The starting design was an antibody Fv that lay across two acidic helices and an adjoining loop and strand of its target, a putative pterin-4-alpha-carbinolamine dehydratase.

Target: MSIEPLTDEERADALDALPDWDYDDGRDAISRSFTFPDFSAAFAFMTRVALYAEKHDHHPEWSNVWNRVDILLTTHDAGGLSHRDVAMAEAIEALAE

Starting design: VH: QVELVQSGAEVKKPGESLKISCKGSGYSFGFAAIGWVRQAPGKGLEWMGIINFYLSYQRYSPSFQGQVTISADKSISTAYLQWSSLKASDTAMYYCARGLIVTRRGDKAYWGQGTLVTVSS VL: DIALTQPASVSGSPGQSITISCTGTSSDVGGYKSVSWYQQHPGKAPKLMIYEDSKRPSGVSNRFSGSKSGNTASLTISGLQAEDEADYYCSSYAKSTRQIVFGGGTKLTVL

Every structure and outcome here came from computational prediction, and none was measured at the bench. Numbering runs sequentially along each chain rather than by an antibody scheme. Binder residues are marked VH or VL, and unmarked residues are the target's.

CDR-H3 followed the helix from Asp8 to Ala17, while CDR-H2 reached Glu90 on the other helix. VH Phe31 nestled among Leu6, Ala14, His83 and Val86, and VL covered the stretch from Pro19 to Asp22.

## Trial 1: VL 98

VL Arg98→Tyr replaced a CDR-L3 residue that formed salt bridges with Asp20, Glu93 and Glu97. The variant ranked far lower than the starting design, which remained the reference, the best design so far. It could not be placed reliably on the target, plausibly because a neutral ring cannot offset those clustered carboxylates.

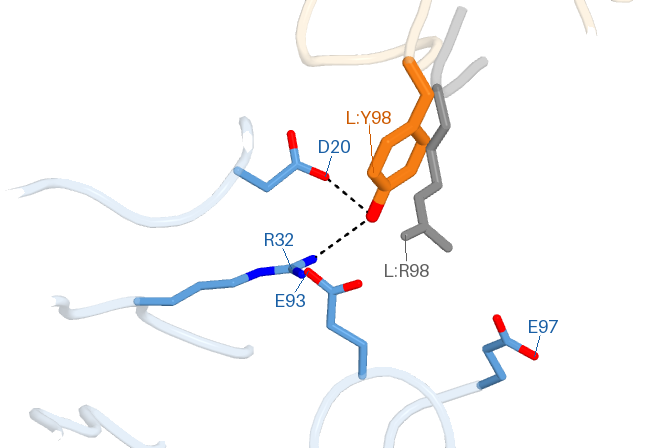
VL Arg98→Tyr, with the old side chain gray, the new one orange, and target Asp20, Arg32, Glu93 and Glu97 blue. These views use one predicted model apiece and draw its polar contacts as dashes; the discussion ignores those that don't recur across predictions.

## Trial 2: VH 32

VH Ala32→His enlarged a CDR-H1 residue that only grazed Asp13. The edit was predicted to be harmful and was dropped. No dependable pose emerged, so the contacts offered no explanation.

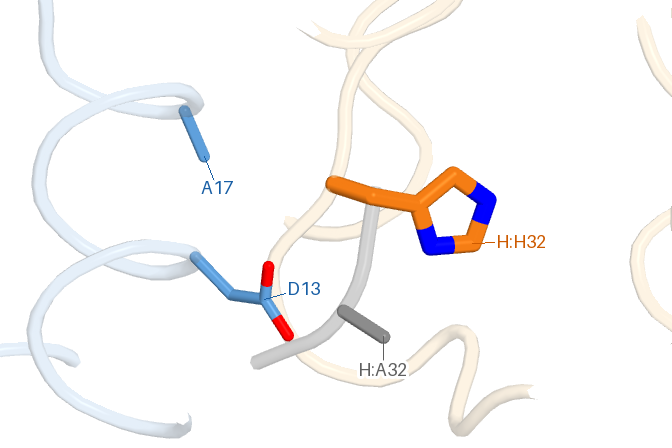
VH Ala32→His beside target Asp13 and Ala17.

## Trial 3: VH 52

In CDR-H2, VH Asn52→Lys changed a residue that just brushed Ala17. The modelled interface improved, and this design became the reference. The lysine lay against Ala17, hydrogen-bonded to its backbone and formed salt bridges with Glu90 and Glu93. Its length and charge probably let it tie the two helices together, outweighing a few polar contacts lost elsewhere.

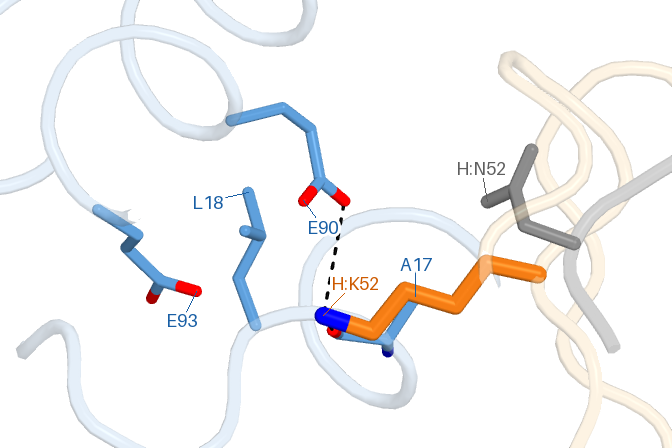
VH Asn52→Lys with target Ala17, Leu18, Glu90 and Glu93.

## Trial 4: VH 32, 104, 105 and VL 33

Next came VH Ala32→Leu/VH Arg104→Pro/VH Arg105→Asn/VL Lys33→Asp. VH Ala32 had skimmed Asp13, and VH Arg104 had met Leu15, Tyr23 and Asp25. VH Arg105 had rested on Ala12, and VL Lys33 on Pro19.

The combination underperformed in silico and was set aside. Of the new residues, only the asparagine stayed in even faint contact. Removing positive charge opposite an acidic surface was a likely cost, though no edit could be singled out.

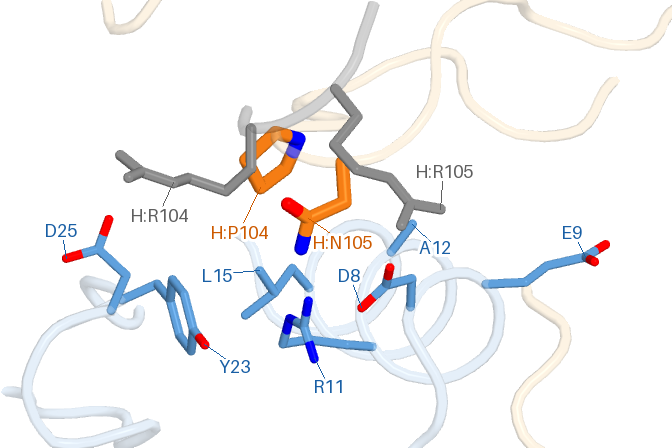
VH Arg104→Pro/VH Arg105→Asn near target Asp8, Ala12, Leu15, Tyr23 and Asp25.

## Trial 5: VH 31, 54, 98 and VL 93

This trial combined VH Phe31→His/VH Tyr54→His/VH Arg98→Lys/VL Tyr93→Arg. Both VH rings had contacted His83 and Val86, VH Arg98 had paired with Asp13, and VL Tyr93 had covered Pro19 and Asp20.

The set was predicted to diminish binding sharply, so the reference stood. The pose was too uncertain to read, but trading aromatic packing for more polar groups may have loosened several patches at once.

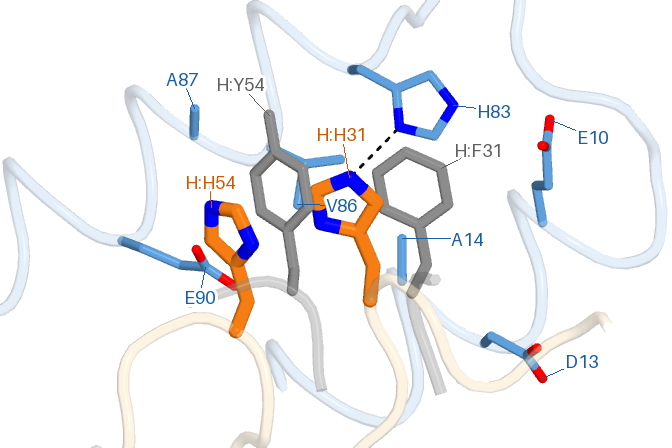
VH Phe31→His/VH Tyr54→His facing target Ala14, His83, Val86 and Ala87.

## Trial 6: VH 105

VH Arg105→Phe replaced a side chain lying on Ala12, close to the like charge of Arg11. It was predicted to be harmless but no help, and was not kept. The ring packed against Ala12 and Leu15, while VH Arg104 lost its salt bridge to Asp25. That loss may have cancelled the added packing and reduced repulsion.

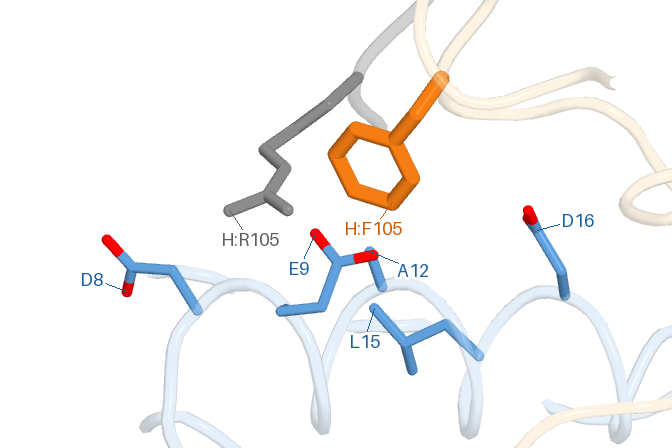
VH Arg105→Phe alongside target Asp8, Ala12 and Leu15.

## Trial 7: VH 52 and 98

VH Lys52→Leu/VH Arg98→Tyr exchanged the lysine bridging Glu90 and Glu93 and the arginine paired with Asp13. The pair ranked lower and was discarded. The leucine still touched Ala17 and Glu90, and the tyrosine hydrogen-bonded to Asp13, but these neutral contacts were apparently poor substitutes for salt bridges.

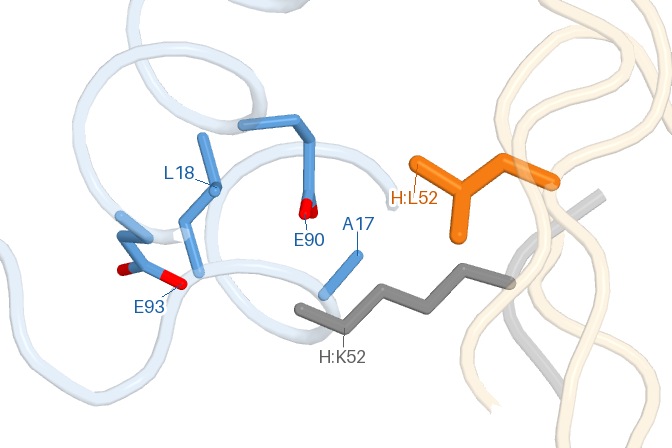
VH Lys52→Leu with target Ala17, Glu90 and Glu93.

## Trial 8: VH 99 and VL 95

VH Gly99→Arg/VL Lys95→Arg altered a glycine whose backbone bonded to Asp16 and a lysine that scarcely reached Asp20. This variant outperformed the reference in silico and took its place.

VH Arg99 kept the backbone bond, lay along Ala12 and Asp16, and formed salt bridges with Glu9 and Asp13. VL Arg95 packed against Asp20 and paired with Asp22. They also hydrogen-bonded to the target backbone, at Glu9 and Pro19 respectively. Both may have contributed, since a guanidinium group can serve several acceptors at once.

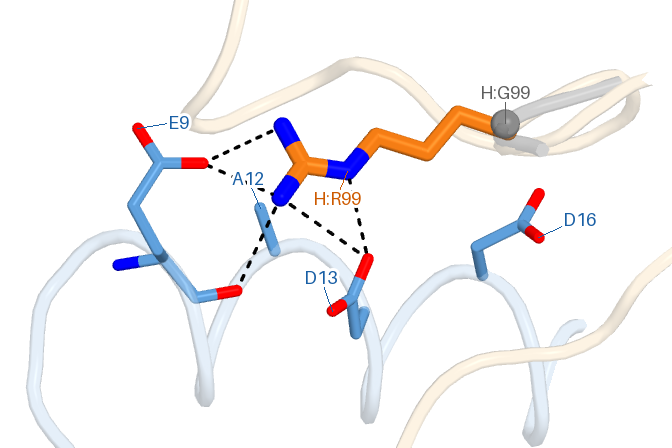
VH Gly99→Arg against target Glu9, Ala12, Asp13 and Asp16.

## Trial 9: VH 55 and VL 95

In VH Leu55→Tyr/VL Arg95→Lys, the leucine had rested on Glu90, and the arginine had engaged Pro19, Asp20 and Asp22. The modelled interface deteriorated, and neither edit was retained. The tyrosine added contact with Ala87, while the lysine kept the Asp22 salt bridge but lacked the bond to the Pro19 backbone. That bond may have mattered, although the tyrosine could equally have been responsible.

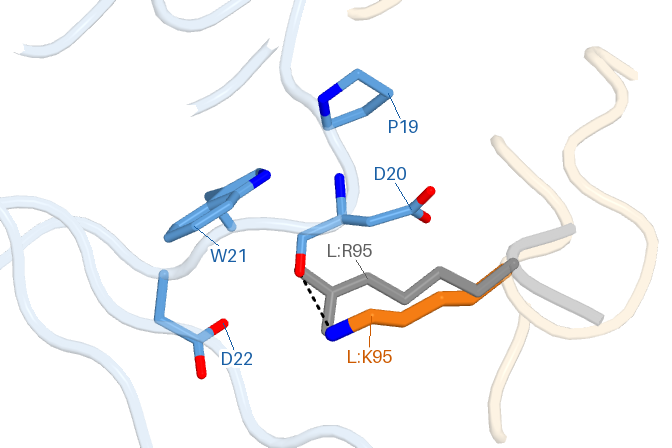
VL Arg95→Lys beside target Pro19, Asp20, Trp21 and Asp22.

## Trial 10: VH 102 and VL 95

VH Val102→Glu/VL Arg95→Glu changed a valine touching Leu15, Asp16 and Pro19, along with the arginine paired with Asp22. The edits were predicted to diminish binding and were left behind. VH Glu102 hardly met Asp16, and VL Glu95 sat near Asp20, suggesting repulsion between carboxylates as well as lost packing.

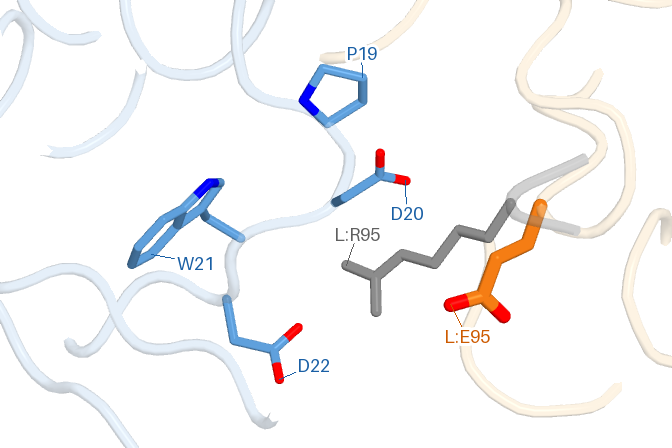
VL Arg95→Glu near target Pro19, Asp20 and Asp22.

## Trial 11: VH 99 and VL 32

VH Arg99→Asn/VL Tyr32→Phe replaced the arginine spanning Glu9 and Asp13 and a tyrosine hydrogen-bonded to Asp22. The result ranked far lower, leaving the reference unchanged. The asparagine merely leaned on Asp16, and the phenylalanine made no lasting contact. The missing salt bridges probably counted heavily, but the lost hydroxyl could have contributed.

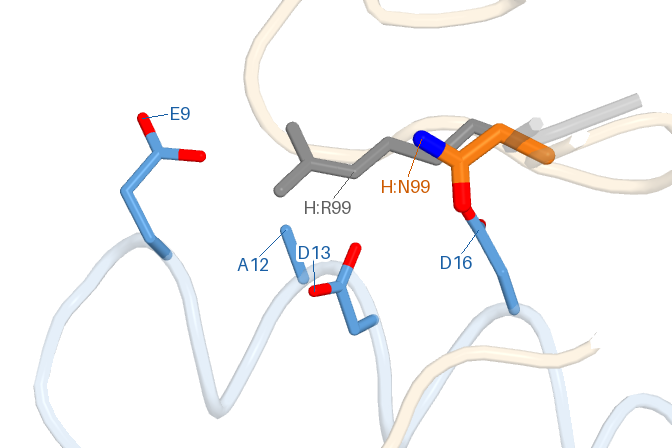
VH Arg99→Asn with target Glu9, Asp13 and Asp16.

## Trial 12: VH 31, 32, 55 and VL 98

The edits were VH Phe31→Leu/VH Ala32→Arg/VH Leu55→Arg/VL Arg98→Tyr. VH Phe31 had occupied the patch around Ala14 and Val86, VH Ala32 had touched Asp13, and VH Leu55 had met Glu90. VL Arg98 had bridged Asp20 and Glu93.

The design underperformed badly in silico and was rejected. In a shifted pose, VH Arg55 paired with Glu90, Glu93 and Glu97, but VH Leu31 disengaged. VH Arg32 and VL Tyr98 only packed against Asp13 and Asp20, respectively. The new salt bridges seemingly could not make up for the lost anchors.

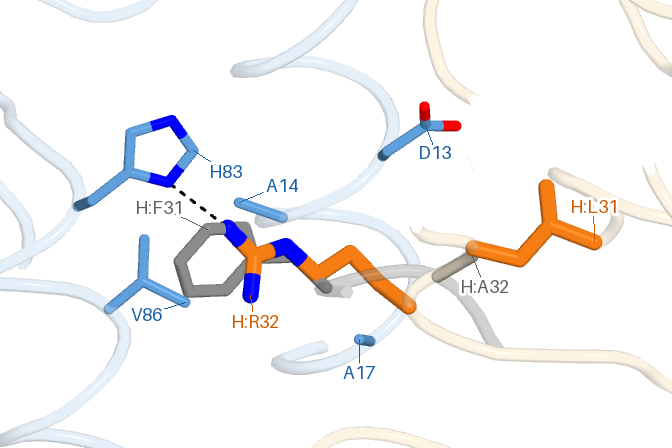
VH Phe31→Leu/VH Ala32→Arg near target Asp13, Ala14, His83 and Val86, with the old binder laid onto the new pose.

## Trial 13: VH 32, 54, 105 and 106

This trial introduced VH Ala32→Tyr/VH Tyr54→Ser/VH Arg105→Phe/VH Gly106→Ser. VH Ala32 had touched Asp13, and VH Tyr54 had covered Val86 and Ala87. VH Arg105 had paired with Asp25 near Arg11, while VH Gly106 had no regular partner.

Together the edits were predicted to boost binding, and all were carried forward. VH Phe105 packed among Asp8, Arg11, Ala12, Leu15 and Tyr23. VH Ser54 hydrogen-bonded to Glu90 and VH Ser106 to Glu9, while VH Tyr32 lay on Asp13. CDR-H1 also rearranged, with VH Phe29 taking over Leu6 and Glu10 from VH Phe31. Because VH Arg105→Phe alone had been neutral, the gain probably depended on its companions or the changed background.

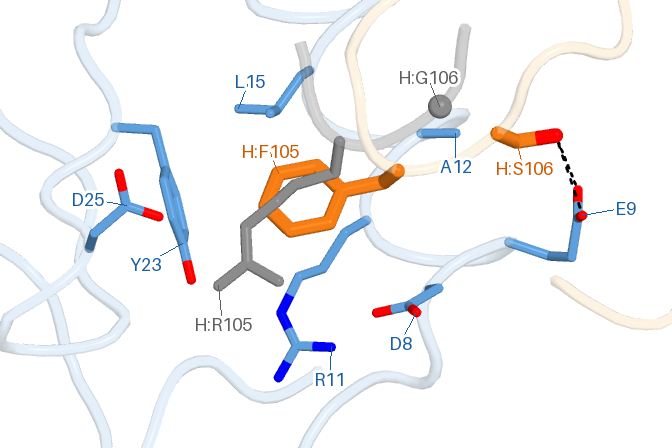
VH Arg105→Phe/VH Gly106→Ser with target Glu9, Arg11, Ala12, Leu15 and Tyr23.

## Trial 14: VH 31 and 99

VH Phe31→Ile/VH Arg99→Lys changed the ring that now lay on Val86, Ala87 and Glu90, and the arginine bridging Glu9 and Asp13. The modelled interface deteriorated severely, and the reference held. The isoleucine found no stable contact, while the lysine kept both salt bridges but lost the bond to the Glu9 backbone. Conserving hydrophobicity and charge was apparently not enough.

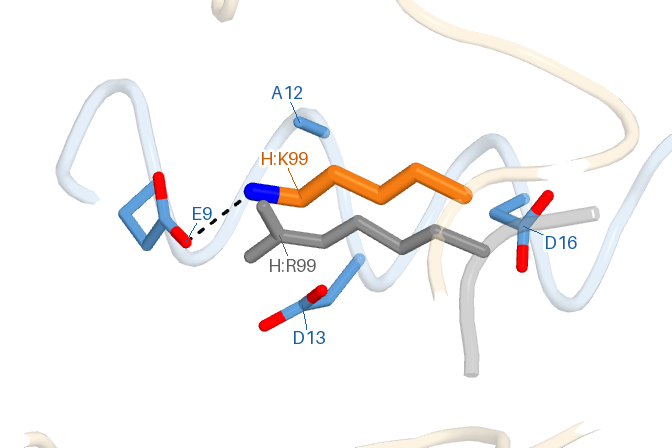
VH Arg99→Lys opposite target Glu9, Ala12, Asp13 and Asp16.

## Trial 15: VH 99 and 104

VH Arg99→Lys/VH Arg104→Tyr replaced the partner of Glu9 and Asp13 and the partner of Asp25. The pair was predicted to be very harmful and was not adopted. Without a trustworthy pose the cause stayed unclear, though another steep fall involving VH Lys99 hinted at a preference for arginine there.

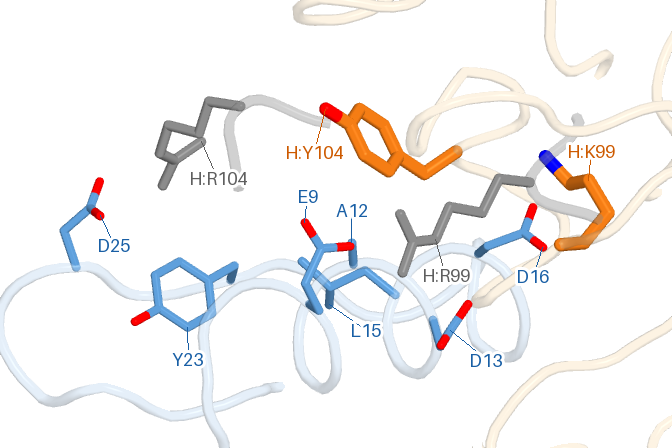
VH Arg99→Lys/VH Arg104→Tyr near target Glu9, Asp13, Tyr23 and Asp25, with the variant laid onto the earlier design's pose.

## What the predictions favored

The trial 13 design was the best overall, ranking far higher than the start with a confidently predicted interface. It carried VH Ala32→Tyr/VH Asn52→Lys/VH Tyr54→Ser/VH Gly99→Arg/VH Arg105→Phe/VH Gly106→Ser/VL Lys95→Arg.

Final design: VH: QVELVQSGAEVKKPGESLKISCKGSGYSFGFYAIGWVRQAPGKGLEWMGIIKFSLSYQRYSPSFQGQVTISADKSISTAYLQWSSLKASDTAMYYCARRLIVTRFSDKAYWGQGTLVTVSS VL: DIALTQPASVSGSPGQSITISCTGTSSDVGGYKSVSWYQQHPGKAPKLMIYEDSKRPSGVSNRFSGSKSGNTASLTISGLQAEDEADYYCSSYARSTRQIVFGGGTKLTVL

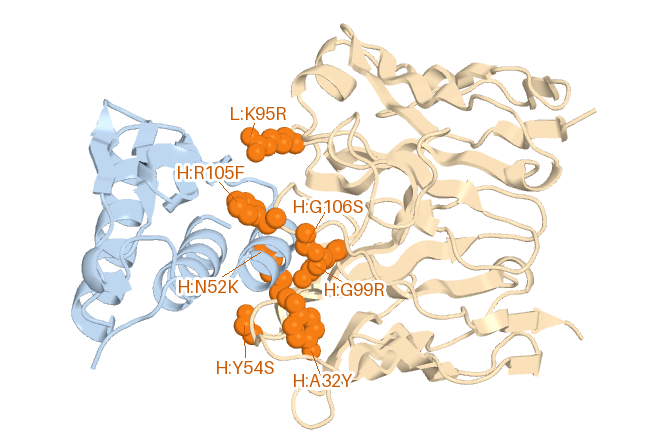
The final complex, with the target pale blue, the binder pale orange and side chains that differ from the start as orange spheres.

The predictions favored long, positive side chains directed at the target's carboxylates. Single edits supported lysine at VH 52, near Glu93, and arginine at VL 98, near Asp20. Combined edits pointed to arginine at VH 99 and VL 95, where it reached both acidic side chains and the target backbone. VH Arg98 and VH Arg104 added salt bridges, and the CDR-H3 backbone held Asp16.

Aromatic rings supplied much of the modelled packing: VH Phe29 near Leu6, VH Phe31 on Val86, VH Phe105 on Leu15 and Tyr23, and VL Tyr93 on Pro19. Serines at VH 54 and VH 106 added hydrogen bonds to glutamates.

Although the evidence came mostly from combined edits, the predictions argued against placing acids opposite the stretch from Asp16 to Asp22, neutralizing VH Lys52 or VL Arg98, and replacing VH Phe31, VH Arg99 or VL Arg95, even with chemically similar residues.